A nanobody against a DUF86 domain-containing protein from Methanosarcinales

A lone phenylalanine lies among leucines, an isoleucine and many charged side chains on the helical face that this nanobody is modelled to bind. The target is a DUF86 domain-containing protein from Methanosarcinales, and the sequence may represent one domain of it. All structures and rankings here are computed, and no experiment backs them.

Target: MTQKDRYLSKFERFIREEEFILTHRIEDEVTERALLYALEVAIEISMDIIAMKIRDMGLKVEDDATNIERITREGILSTSEADFLRQMNGVRNFIVHRYNHLDMDIINEALSRIDELKGIIVKIAEY

Starting nanobody: QVQLQESGGGLVQAGGSLRLSCAASGSISIILYMGWYRQAPGKQRELVAHSTSSGATTYADSVKGRFTISRDNAKNTVYLQMNSLKPEDTAVYYCNALIFTDEGLIREYWGQGTQVTVSS

This is the structural model for those sequences.
Amino acid sequence: MTQKDRYLSKFERFIREEEFILTHRIEDEVTERALLYALEVAIEISMDIIAMKIRDMGLKVEDDATNIERITREGILSTSEADFLRQMNGVRNFIVHRYNHLDMDIINEALSRIDELKGIIVKIAEY
Amino acid sequence: QVQLQESGGGLVQAGGSLRLSCAASGSISIILYMGWYRQAPGKQRELVAHSTSSGATTYADSVKGRFTISRDNAKNTVYLQMNSLKPEDTAVYYCNALIFTDEGLIREYWGQGTQVTVSS
């Protein structure tokens, strides 16, 4: 898979998960599980794209939190965009690890902002 | 280079219809999505509708049932049929596309915008 194909396949998957999120609502356990999964995958893809951009710039790829900090330091993102990414990564981590009872207000807010997340990963890929 | 060209805006009375079109030209390998955002004075730009390469469509809640997006893949053109227009639909409508270019780059493109004004 070429470098170009890696970005394309990531974006194709993100758009599919985003379409699912934008066309569904949490109404029962089935839709809840499906939307949590779609949100988790969309956020994971976003972190992958950040890591891919850092690698393409010849920089060391680290954990997600460090990668967000590094791409912000390079001037690619504003501080508010970086804060948003940290919030979304925090949401993904709660879903994956289930350390605490999920706060559905936070989940629903994250779902509602999926198009903003799309805009940020496009900005990163364009750099 | 890729360019987006919108057409079809204008002034219309409430309850009326308009059809917007947007054609993409240039070094295009795959159009990942095409669609429209709109921006009313003093407001943030908001998604109106997208059509993806798979044919899936997404609409803002405020336009569902009134607006229909469609694509002509042979012409790299997307259409927005806007029916039952309301004064609240008044905005500059921007064509938007995410494109995988012939050079293998992912790029987002925006049109110049076309004014839609709905009078009461």

Residues are numbered sequentially along each chain, without an antibody numbering scheme. The phenylalanine is the target's F11. Each design adds substitutions to the running best, initially the starting nanobody, and is compared with it.

The first design is A56T+I106V. The binder's A56, in CDR2, rests against target E19, and its I106, in CDR3, against target L8 and F11. The result is inferior by the score and is set aside. T56 makes no steady contact, while V106 meets target F11 and A125. Elsewhere the binder gains hydrogen bonds to target K4 and E19 and packing from L32 onto F11, but loses packing on target I15, L22 and K118. This broad rearrangement may matter more than either side chain.

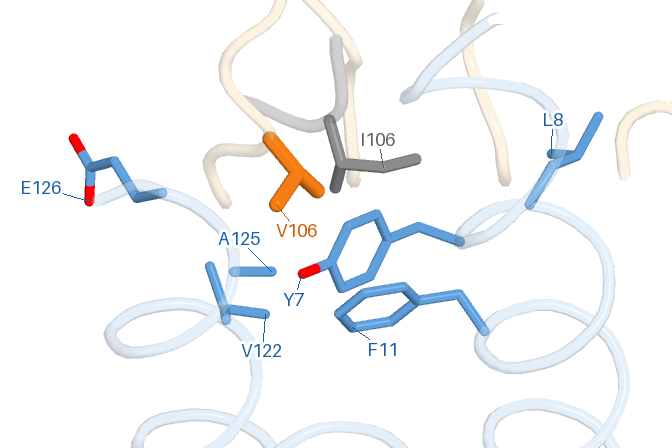
I106V near target L8, F11 and A125, with the old side chain gray, the new one orange and target residues blue. Here and below, any dashes link polar atoms that lie close in one sampled model; some don't hold up in repeat predictions, and the text doesn't count them.

G104L+R107Y alters CDR3, where G104 grazes target K4, and R107 lies against target E126 and hydrogen bonds to its backbone. By the score, this design is far inferior. No reliable pose emerges. Losing glycine's flexibility or arginine's positive charge beside a glutamate could each be responsible.

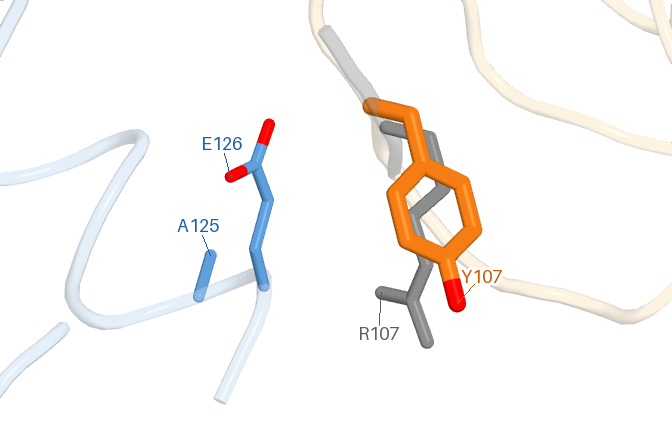
R107Y beside target A125 and E126.

S54V+I106L replaces a CDR2 serine at the fringe of target E19 and the isoleucine lying on target L8 and F11. It proves far inferior by the score, with no dependable placement on the target. Leucine branches farther from the backbone than isoleucine and may fit differently, though valine near an acid is also suspect.

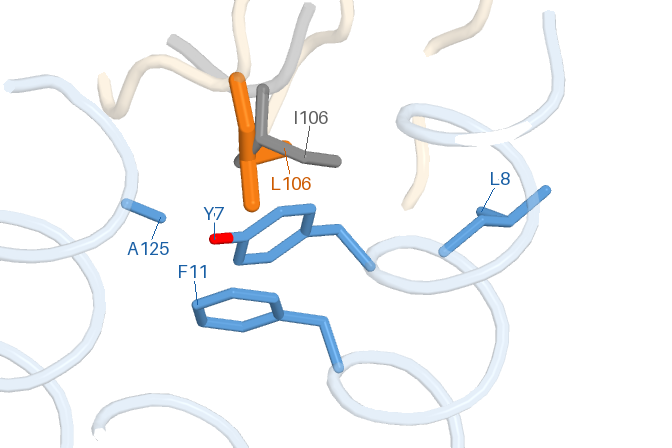
I106L with target Y7, L8, F11 and A125.

In I30P+I106V, both original isoleucines touch target L8, with I30 reaching from CDR1 and I106 also touching F11. The score marks the pair as far inferior. The binder's position is uncertain. Proline restricts the backbone and might distort CDR1, but its effect is not isolated.

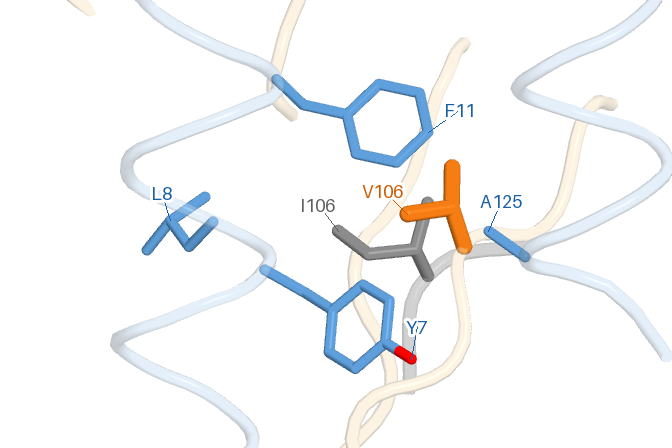
I106V near target L8 and F11.

Y33W+I106V pairs the same shortening at 106 with a change to CDR1's Y33, which lies against target I15 and K118 and hydrogen bonds to the lysine. This design comes out far inferior by the score and has no trustworthy pose. Tryptophan may be too bulky for the space between those target residues.

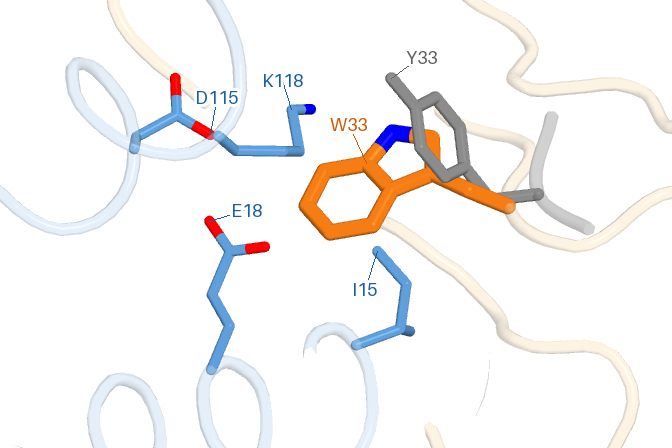
Y33W among target I15, E18, D115 and K118.

L98M+R107G changes two CDR3 residues, the leucine against target F11 and V122 and the arginine at target E126. By the score it is inferior. The model cannot place it with confidence. Methionine is more flexible than leucine and glycine has no side chain to pack, so both could loosen the loop's hold.

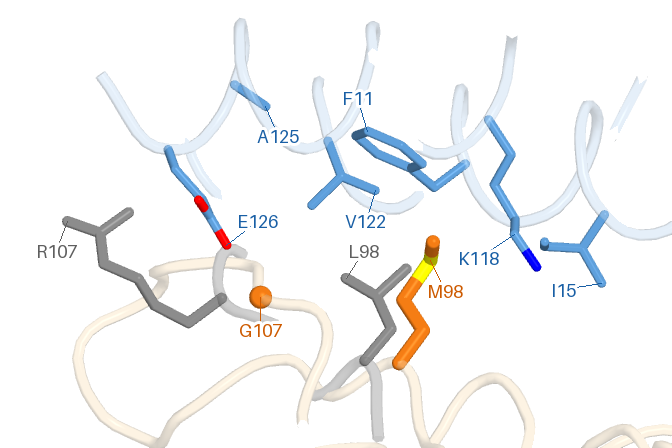
L98M+R107G with target F11, V122 and E126.

T57I+F100I involves a CDR2 threonine that only brushes target T23 and a CDR3 phenylalanine that covers target K4 and L8. The outcome is far inferior by the score, again without a settled pose. Isoleucine may be a poor stand-in for a flat ring at 100, although T57I could contribute.

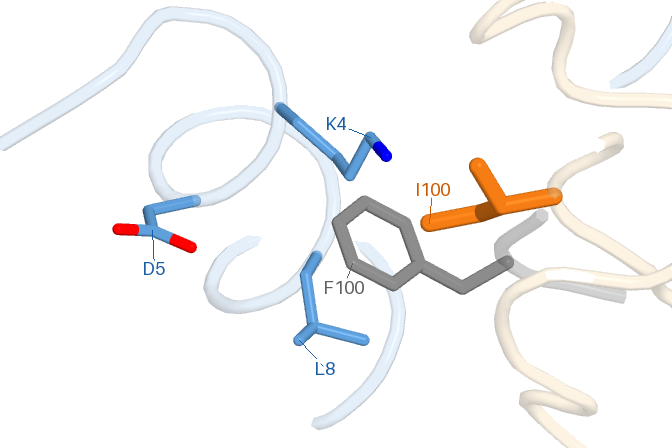
F100I near target K4, D5 and L8.

L32R+G104R puts arginines in place of CDR1's L32, which touches target L8, and G104, at the edge of target K4. The score rates it far inferior, and the starting nanobody remains the running best. No convincing pose is found. Positive charge would plausibly suit neither a hydrophobic contact nor the neighborhood of a lysine.

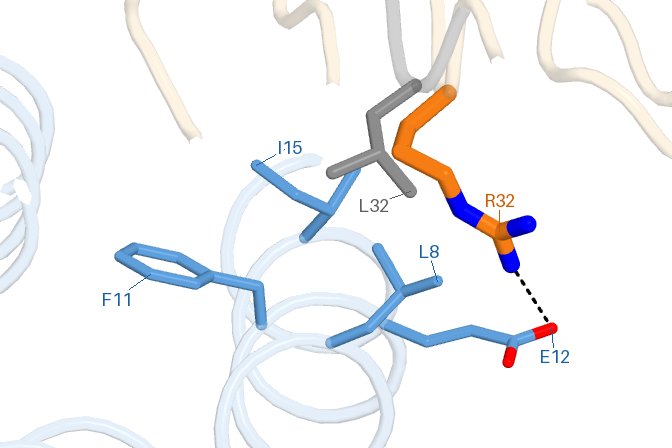
L32R with target L8, F11, E12 and I15.

A56T+F100Y changes the alanine against target E19 and the ring on target K4 and L8. It is superior by the score and becomes the running best. T56 packs against E19, while Y100 keeps the L8 contact and hydrogen bonds to target D5. Tyrosine seems suited to this boundary, with a ring for the leucine and a hydroxyl for the aspartate. A56T also appeared in an inferior design, which points toward F100Y without proving it.

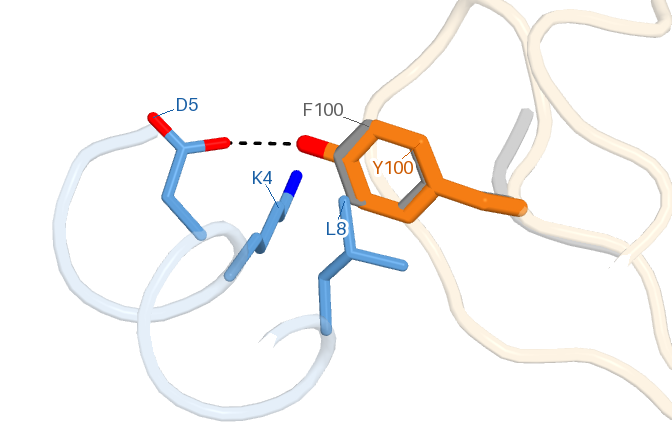
F100Y beside target K4, D5 and L8.

L32H+I106L replaces L32, now touching target L8 and E12, and I106, still on target L8 and F11. Against the new running best, it is far inferior by the score. Its pose is unresolved. Histidine may be too polar for the L8 contact, and leucine at 106 again accompanies a large drop.

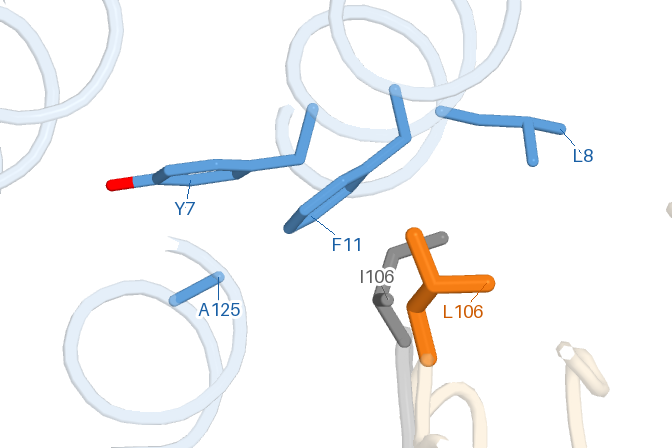
I106L near target L8 and F11.

Y33L+I106V shrinks the tyrosine on target I15 and K118 and the isoleucine on target L8 and F11. The score finds this design superior, so both substitutions are carried forward. L33 keeps the I15 contact without the hydrogen bond to K118, and V106 settles against target Y7 and F11. Smaller hydrophobic side chains may let the surfaces fit more closely. I106V has also appeared in inferior designs, so any benefit from it seems to depend on its company.

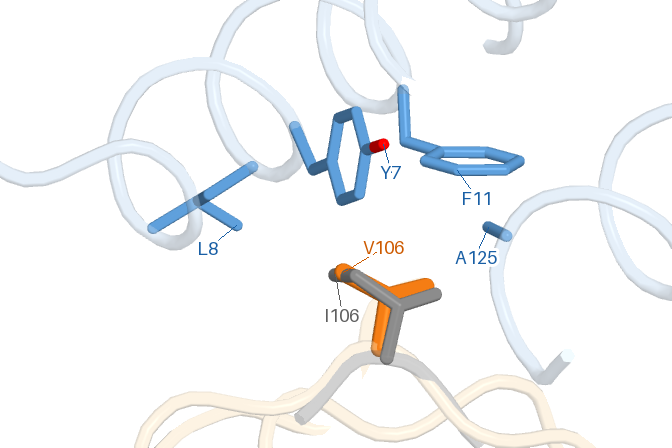
I106V with target Y7, L8, F11 and A125.

Y100W+V106I enlarges the tyrosine that contacts target D5 and L8 and restores isoleucine where valine meets target Y7 and F11. By the score, the pair is far inferior, and no firm pose results. Tryptophan lacks the hydroxyl that reached D5, and the combined bulk may crowd CDR3.

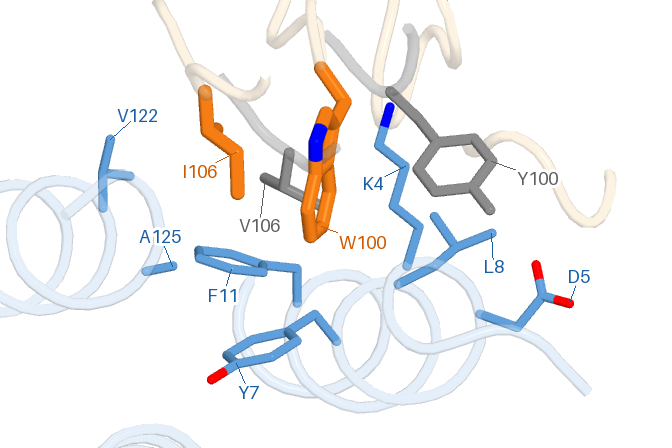
Y100W+V106I with target D5, Y7, L8 and F11.

H50F+L98Y replaces CDR2's H50, which scarcely reaches target D115, and L98, now resting on target V122. This design ranks as far inferior by the score. With no credible pose to inspect, crowding by the larger side chains is only a guess.

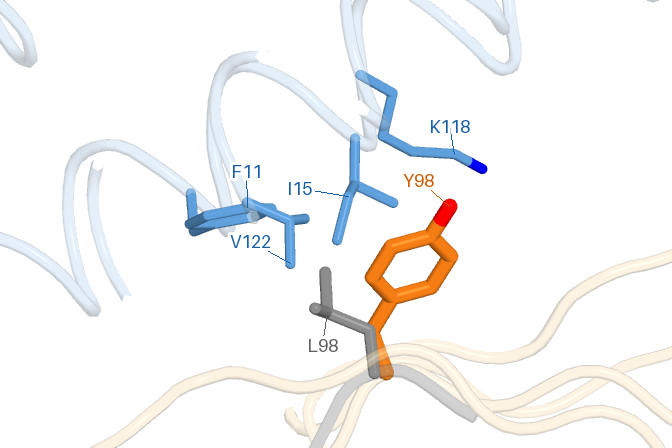
L98Y among target F11, I15, K118 and V122.

I30T+L33V alters I30, by now only skimming target L8 and E12, and L33, which sits on target I15. It turns out far inferior by the score. T30 has no stable contact, and V33 still touches I15. The binder loses the hydrogen bond from its Y37 to target K118, along with packing of its V106 on target Y7 and its E108 on target V122. These distant losses suggest that the CDR1 changes disturb how the whole binder sits.

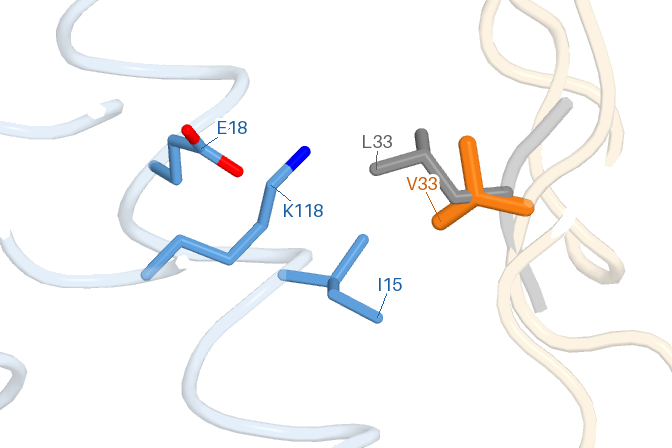
L33V near target I15, E18 and K118.

T52S+T58V changes two CDR2 threonines. T52 touches target I15 and E19 and hydrogen bonds to the glutamate, while T58 leans on target L22. The design is superior by the score, and both substitutions are kept. S52 retains the hydrogen bond, V58 packs against both E19 and L22, and the binder's I30 regains its packing on target L8. Serine probably supplies the useful hydroxyl with less bulk, while valine offers the leucine a fully nonpolar surface. Their separate contributions are unknown.

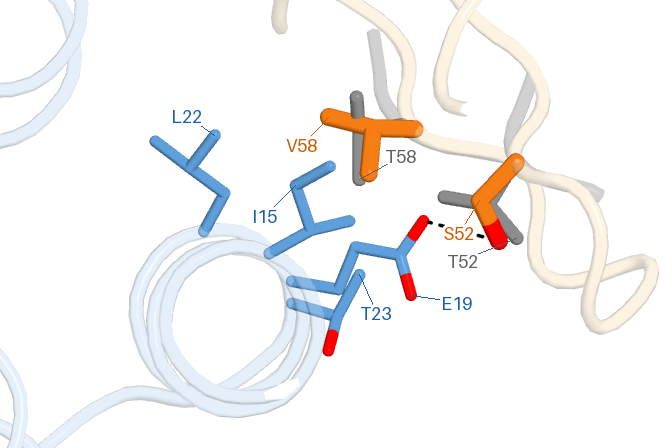
T52S+T58V with target I15, E19, L22 and T23.

The overall best is therefore Y33L+T52S+A56T+T58V+F100Y+I106V. It is far superior to the start by the score, though its predicted interface is only moderately confident.

Final nanobody: QVQLQESGGGLVQAGGSLRLSCAASGSISIILLMGWYRQAPGKQRELVAHSSSSGTTVYADSVKGRFTISRDNAKNTVYLQMNSLKPEDTAVYYCNALIYTDEGLVREYWGQGTQVTVSS

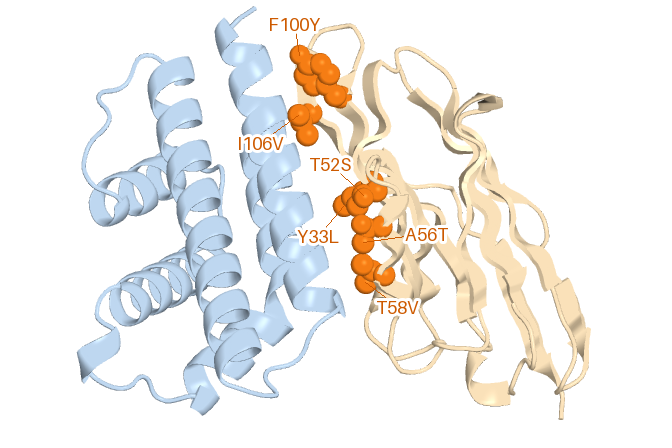
The final complex, with the target pale blue, the binder pale orange and side chains that differ from the start shown as orange spheres.

For this target, the predictions favor modest hydrophobic side chains along the helical face. Binder I30 and L32 cover target L8, V106 meets Y7 and F11, L33 meets I15 and K118, L98 meets V122, and V58 meets L22. Polar partners are favored at the acids, with binder Y100 hydrogen bonding to target D5 while its ring covers L8, S52 bonding to E19 with T56 packed alongside, and framework Y37 bonding to D115 and K118. Binder R107 and the backbone of E108 hold target E126.

The predictions disfavor designs with tryptophan at binder positions 33 or 100, valine at 33, isoleucine at 100, leucine at 106, polar residues at 32, or replacements for I30, L98, G104 and R107. Every substitution was tested with a partner, so these cautions apply most firmly to the combinations tried.